A tryptophan, set in a loop between a methionine and a glutamate, marked the binding site on YqeC, a putative selenium-dependent hydroxylase accessory protein from Clostridia.

Target sequence: MMKIYDSSTDSFLKATGLEHLQAPVISIVGAGGKTSLIESLSEEYAFRKIRHGIFTTTHMWPVNDGNFRQTLGVVTASGKIGPPEEADVQTLIAERIPVLIEADGSRGLPCKAPEMWEPVLRPETTHVIGVLGASCLGGSVIESCHRPERVMDILKCGSEHRITAEDLVEIGSSPKGLRKNVKESQWYGLVINQVDNDFIYHEIQYIRKQLRQKGVEQLFFVRIKNK

Starting minibinder, 81 residues: MSRRSRRGYSAPYRALERVLRRIVRAERAGEDEARRGRAFAELIRLSQEADRLFDAMTPEEQRELVRNGEAILARIEAADR

Structure prediction before any mutation:
Amino acid sequence: MMKIYDSSTDSFLKATGLEHLQAPVISIVGAGGKTSLIESLSEEYAFRKIRHGIFTTTHMWPVNDGNFRQTLGVVTASGKIGPPEEADVQTLIAERIPVLIEADGSRGLPCKAPEMWEPVLRPETTHVIGVLGASCLGGSVIESCHRPERVMDILKCGSEHRITAEDLVEIGSSPKGLRKNVKESQWYGLVINQVDNDFIYHEIQYIRKQLRQKGVEQLFFVRIKNK
Amino acid sequence: MSRRSRRGYSAPYRALERVLRRIVRAERAGEDEARRGRAFAELIRLSQEADRLFDAMTPEEQRELVRNGEAILARIEAADR
């Protein structure tokens, strides 16, 4: 699509084709606002009166309470939610409702690549959404990326390298990047989040063609409005 | 033998290699439906331990793990055949 998806006016469930699926299990990986994307998707499900579940395999900030939302996990001393008990996950999956999973951590940074033990993708996963924040553009790898050494390996660059739009193509399409552990049977889409104005969009939208050439057919430029 | 202080890796680095072995075993156990739940609980716990150990390493050790980690995993996987 040749547009920015704005959480206040547009439907991401429609854009991805998730709207009509009964029980997708959606794992969100990467950086640059994964929790905000989960909150936005959850609000869309709640608006449609669709029960859905949320949990993390790492640690995530709590999603605001709301109707139709079931968040698993226990709030820790830091205020974050940790991973739930396996029995609770099995019960949730058995309900045959949409499930949103934050599947790796980003330390609040706009960009990342996974370590050897990341992400932890549940086998029930049907859809993987990779997320990168446009706020990383023009920033150095060392300052803008979680797991900067993995990013440097993918990009074949040093720590002071300034991140470009082409770098988002590499990170978002590489099996060492956000496609790591994604199976061919699973849907994969890339979200460039934090595309907060038309100037950013016009500077980077050309990467759609490059991503398609690397097998990433589903690309979305997104901004999420705080409520 | 030397205490490894001259050429050896830190205790966190060596501990991470042991954690990686356990991750490989847990991933294999997760292929069996009957053990999948326990295996995934173990993978989550091991991933958190790996994070902590990685953060305790020197930047040079972190870079070396990135360069050599795939070979380490391949060796572990071959040994567990």

All structures and shifts in binding described here were computed, and none was checked by experiment.

That tryptophan, W117, and its neighbour M116 met side chains from three binder helices. Helix 2 also reached the target's loop residues P83, P123 and R147, while helix 3 lay against a target helix bearing E149. Each candidate was made from the working design, the best sequence up to that point.

The edit F40Q, in helix 2, made the modelled interaction much weaker. The phenylalanine had rested along the target loop from V120 to P123, and with glutamine the binder could not be placed reliably. Losing a broad nonpolar surface was a plausible cause in this sequence.

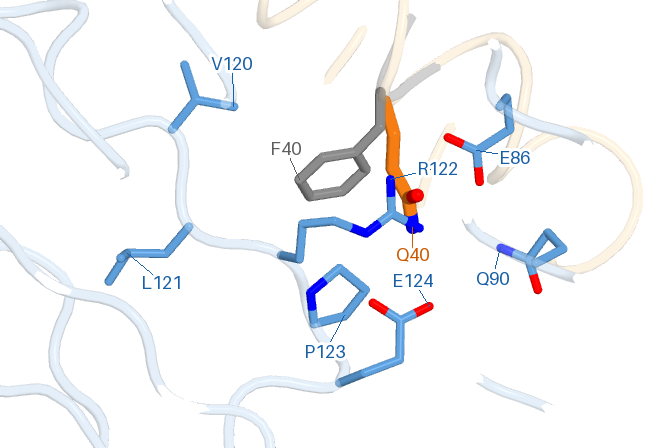
F40Q laid onto the earlier pose near target V120 to P123, with the old side chain gray, the new one orange and target residues blue. Here and below, any dashes link polar atoms that lie close in one sampled model; the discussion ignores those that don't recur across predictions.

Together, D51S and F54E in helix 2 left the modelled interaction about as strong as before, and neither was kept. Serine retained the hydrogen bond to target W117 but lost the salt bridge to R147. The new glutamate formed its own bridge to that arginine while still touching target E115 and W117, so relocating the charge may have offset the loss.

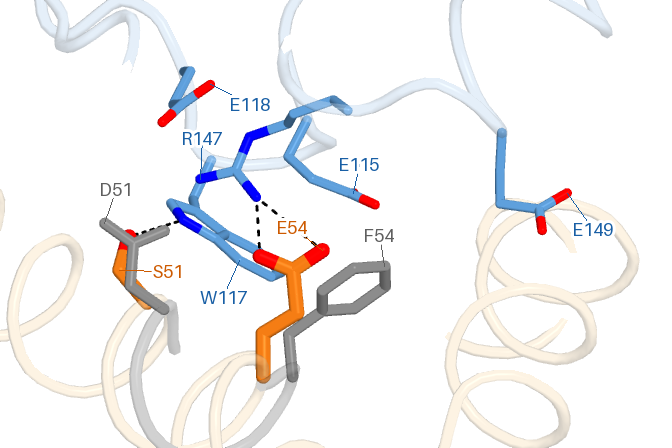
D51S and F54E beside target E115, W117 and R147.

With A50D, also in helix 2, the modelled interaction became far weaker. Alanine had sat against target W117, and the candidate gave no dependable bound structure. A larger, charged group probably could not be buried beside the indole ring.

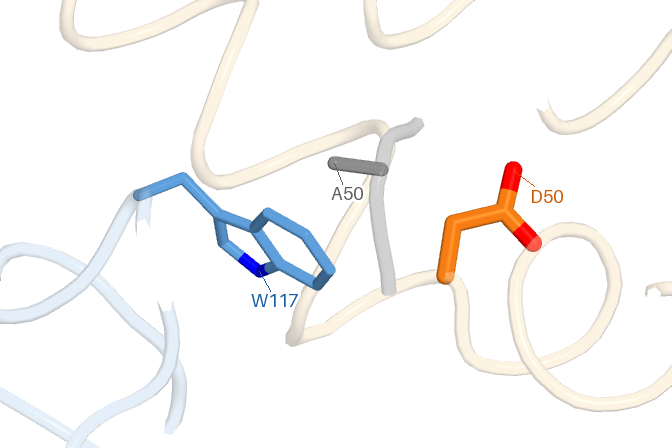
A50D superimposed on the earlier pose, next to target W117.

Pairing S47L in helix 2 with V66Y in helix 3 greatly weakened the modelled interaction. Leucine pressed on target W117 and V120, which serine had only grazed. Tyrosine exchanged target D153 for E115, which in turn lost its contact with binder F54. Crowding was a possible explanation, though neither edit was tested alone.

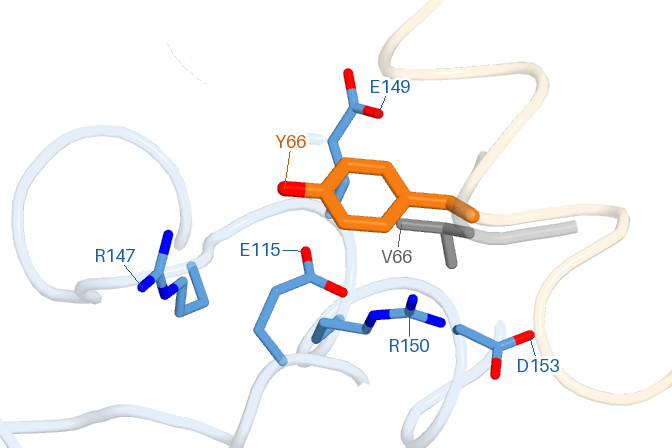
V66Y among target E115, E149, R150 and D153.

D51T gave a much weaker modelled interaction. Threonine hydrogen-bonded to target W117 and R147 but could not replace aspartate's salt bridge. This suggested that the negative charge was useful despite its closeness to target E118.

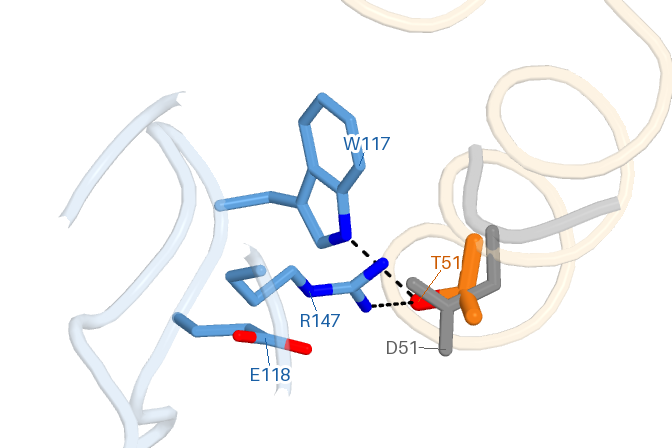
D51T with target W117, E118 and R147.

The candidate carrying D51N had a weaker modelled interaction. Asparagine, nearly the shape of aspartate, lay against target W117 and hydrogen-bonded to both it and R147. So close a substitution pointed to the missing charge as the cost, and threonine's branched shape may have explained its heavier penalty.

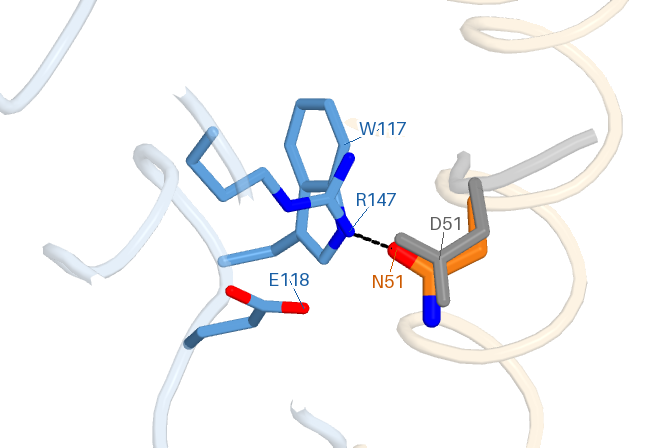
D51N facing target W117, E118 and R147.

I44V, in helix 2, strengthened the modelled interaction and entered the working design. Isoleucine had touched target T57 and P83. Valine kept only P83, which binder Q48 now reached as well, so removing one carbon may have let the helix settle more comfortably.

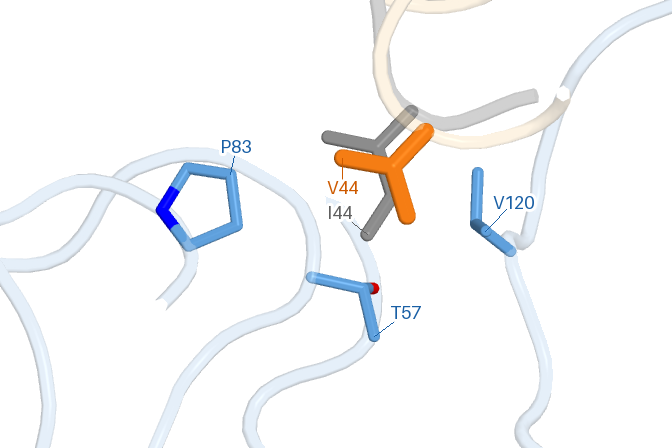
I44V near target T57, P83 and V120.

The modelled interaction grew weaker with R63N in helix 3. Both arginine and asparagine merely brushed target E149, so the contacts did not explain the result. Losing a positive charge near that glutamate may have mattered.

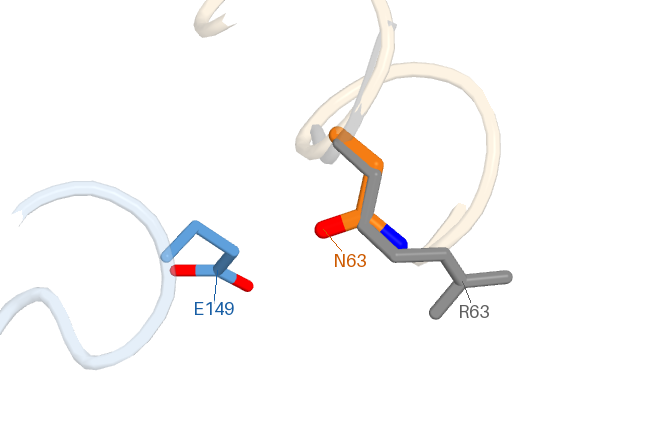
R63N opposite target E149.

Combining F40Q with R63K made the modelled interaction stronger, and both edits were carried forward. Glutamine held on to target R122 and P123 while giving up T57, V120 and L121. Lysine settled against target E149, and binder V66 gained contact with target D153. F40Q alone had been very costly in the starting design, but here it accompanied both V44 and K63, and its own contribution could not be separated.

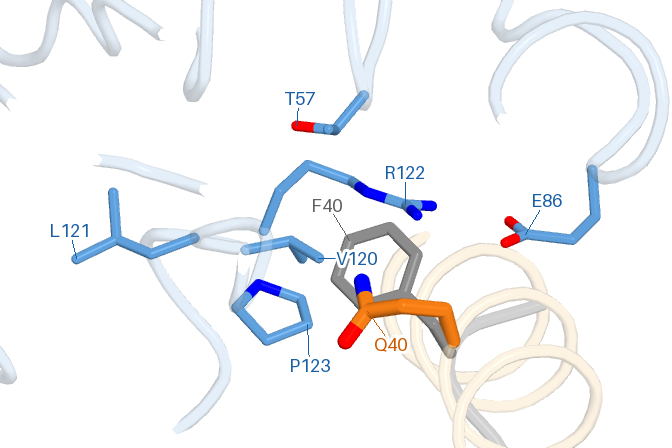
F40Q alongside target T57 and V120 to P123.

L16D in helix 1, made with A41R in helix 2, left the modelled interaction far weaker. Leucine had leaned on target W117, whereas alanine had scarcely reached target E86. No trustworthy pose emerged. A carboxylate against the tryptophan was a likely problem, although the arginine could also have contributed.

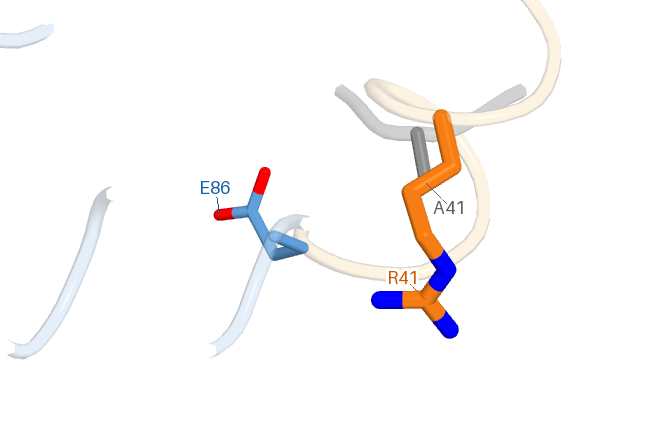
A41R beside target E86.

Shortening a helix 1 side chain through L20A sharply weakened the modelled interaction. Leucine had covered target M116, but alanine hardly reached it, and binder L65 lost its contact there too. The two leucines appeared to hold the methionine jointly.

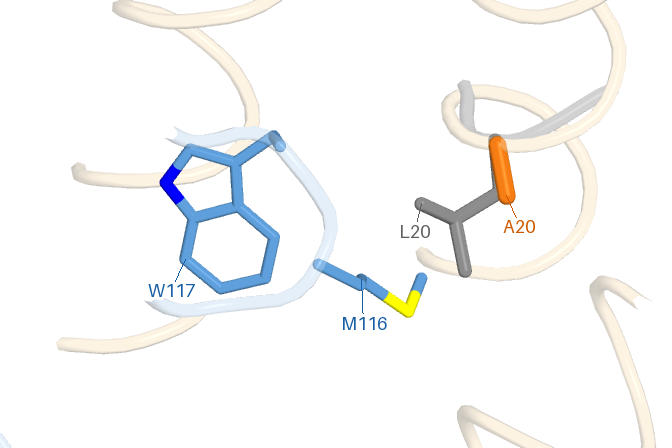
L20A next to target M116 and W117.

A much weaker modelled interaction also followed L16H. Histidine still touched target W117, as leucine had, but binder L65 no longer did. The flat, polar ring probably disturbed the nonpolar packing around the tryptophan.

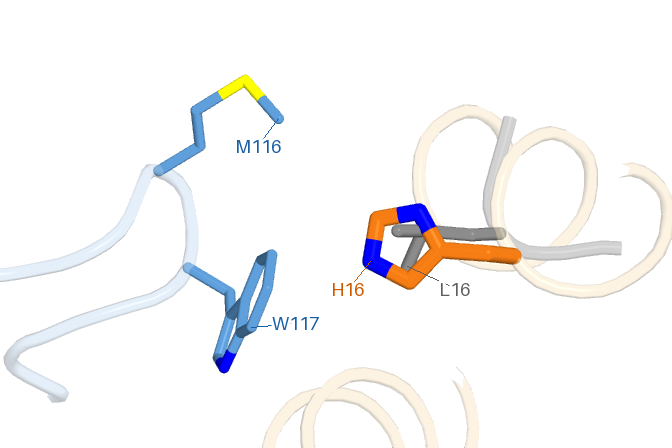
L16H with target M116 and W117.

With D51F, the modelled interaction was again far weaker, and the binder's position became uncertain. Phenylalanine could supply neither aspartate's hydrogen bond to target W117 nor its salt bridge to R147, and its bulk may have added to the cost.

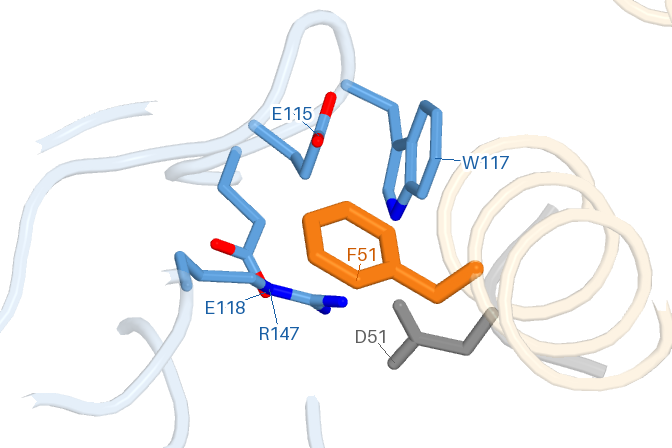
D51F overlaid on the earlier pose, near target W117, E118 and R147.

D51E, together with L65Y in helix 3, weakened the modelled interaction by a wide margin. Glutamate preserved aspartate's contacts and added a salt bridge to target R107, while binder E70 gained one to target K176. However, tyrosine kept only M116 of leucine's two target partners, losing W117, and binder V66 parted from target D153. The extra bridges seemingly could not make up for poorer packing, but either edit could have been responsible.

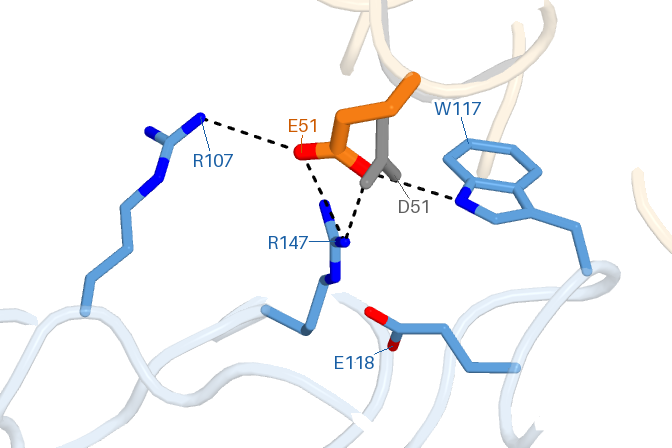
D51E among target R107, W117, E118 and R147.

Q48W, in helix 2, produced a weaker modelled interaction. Glutamine had touched target P83, and tryptophan added T58, H59 and a hydrogen bond to the backbone of T57. These gains did not account for the decline, though fitting so large a ring might have introduced strain.

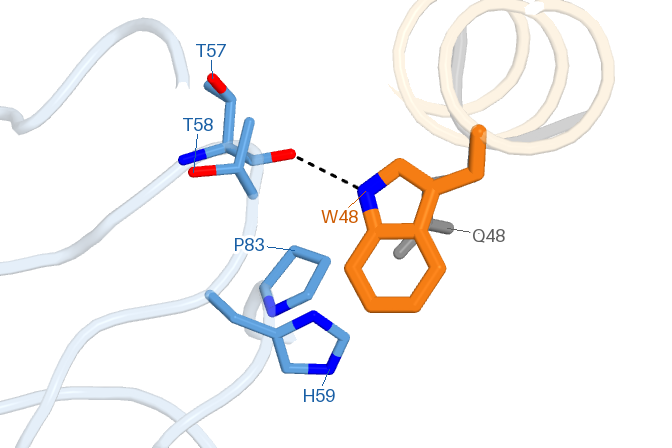
Q48W beside target T57, T58, H59 and P83.

The modelled interaction became stronger with Q62K in helix 3, and this candidate became the working design. Glutamine had made no lasting contact with the target. Lysine took over target E149 from binder K63, and binder Q48 gained target H59. An added positive charge plausibly suited this acidic part of the target.

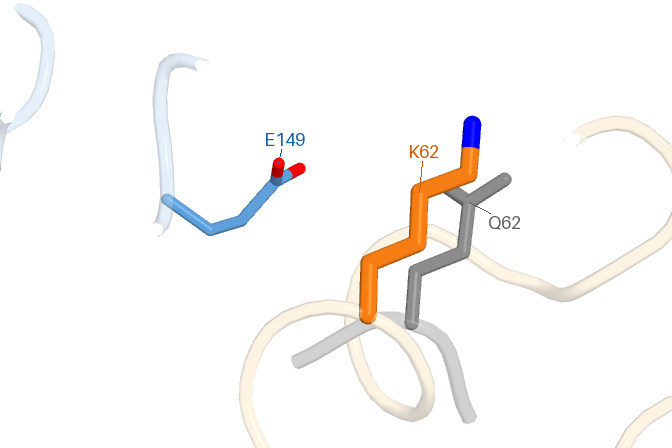
Q62K near target E149.

Q48L left the strength of the modelled interaction essentially unchanged and was not adopted. Leucine kept glutamine's contacts with target H59 and P83 and added T58, while binder V44 reached target T57. As with tryptophan at this position, touching more of the loop brought no predicted advantage.

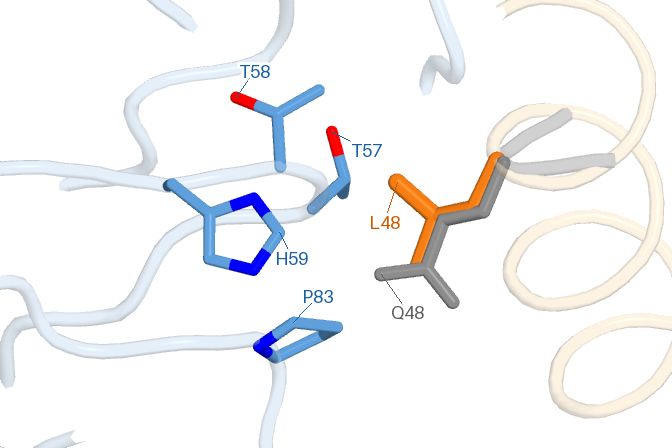
Q48L with target T57, T58, H59 and P83.

The best design overall carried F40Q, I44V, Q62K and R63K. Its modelled interaction was much stronger than that of the starting design, and its interface was predicted with confidence.

Final sequence: MSRRSRRGYSAPYRALERVLRRIVRAERAGEDEARRGRAQAELVRLSQEADRLFDAMTPEEKKELVRNGEAILARIEAADR

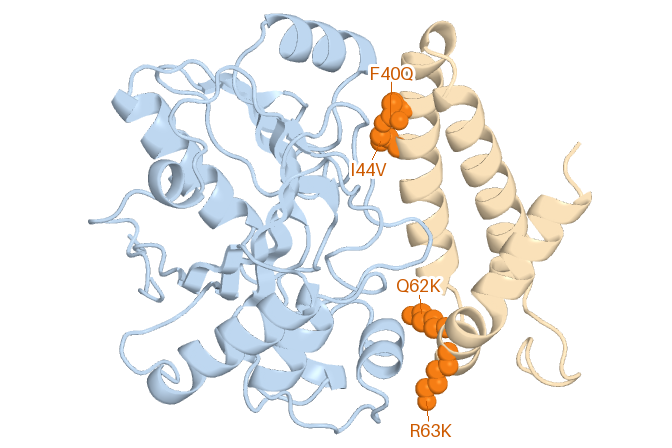
The final complex, with the target pale blue, the binder pale orange and side chains that differ from the start shown as orange spheres.

Above all, the predictions favored a close nonpolar fit around target M116 and W117, supplied by binder L16, L20, A50, F54, L65 and L73. Leucines suited positions 16 and 20, and a small alanine suited position 50. Beside this cluster they favored a carboxylate paired with target R147. Binder D51 provided it while also hydrogen-bonding to W117, and its loss was tolerated only when a glutamate at position 54 took over the bridge. Binder D55 paired with target R107 but was never varied.

Farther out, the predictions favored valine over isoleucine at binder position 44, against target P83, and positive side chains at positions 62 and 63, near target E149. Glutamine sufficed at position 48, but at position 40 it was accepted only in the company of other edits. The changes to avoid, by these predictions, were polar groups at 16 or 50, a shortened side chain at 20, an uncompensated loss of charge at 51 and tryptophan at 48. Tyrosine at 65 or 66 also looked unfavorable, though each was seen only alongside a second edit.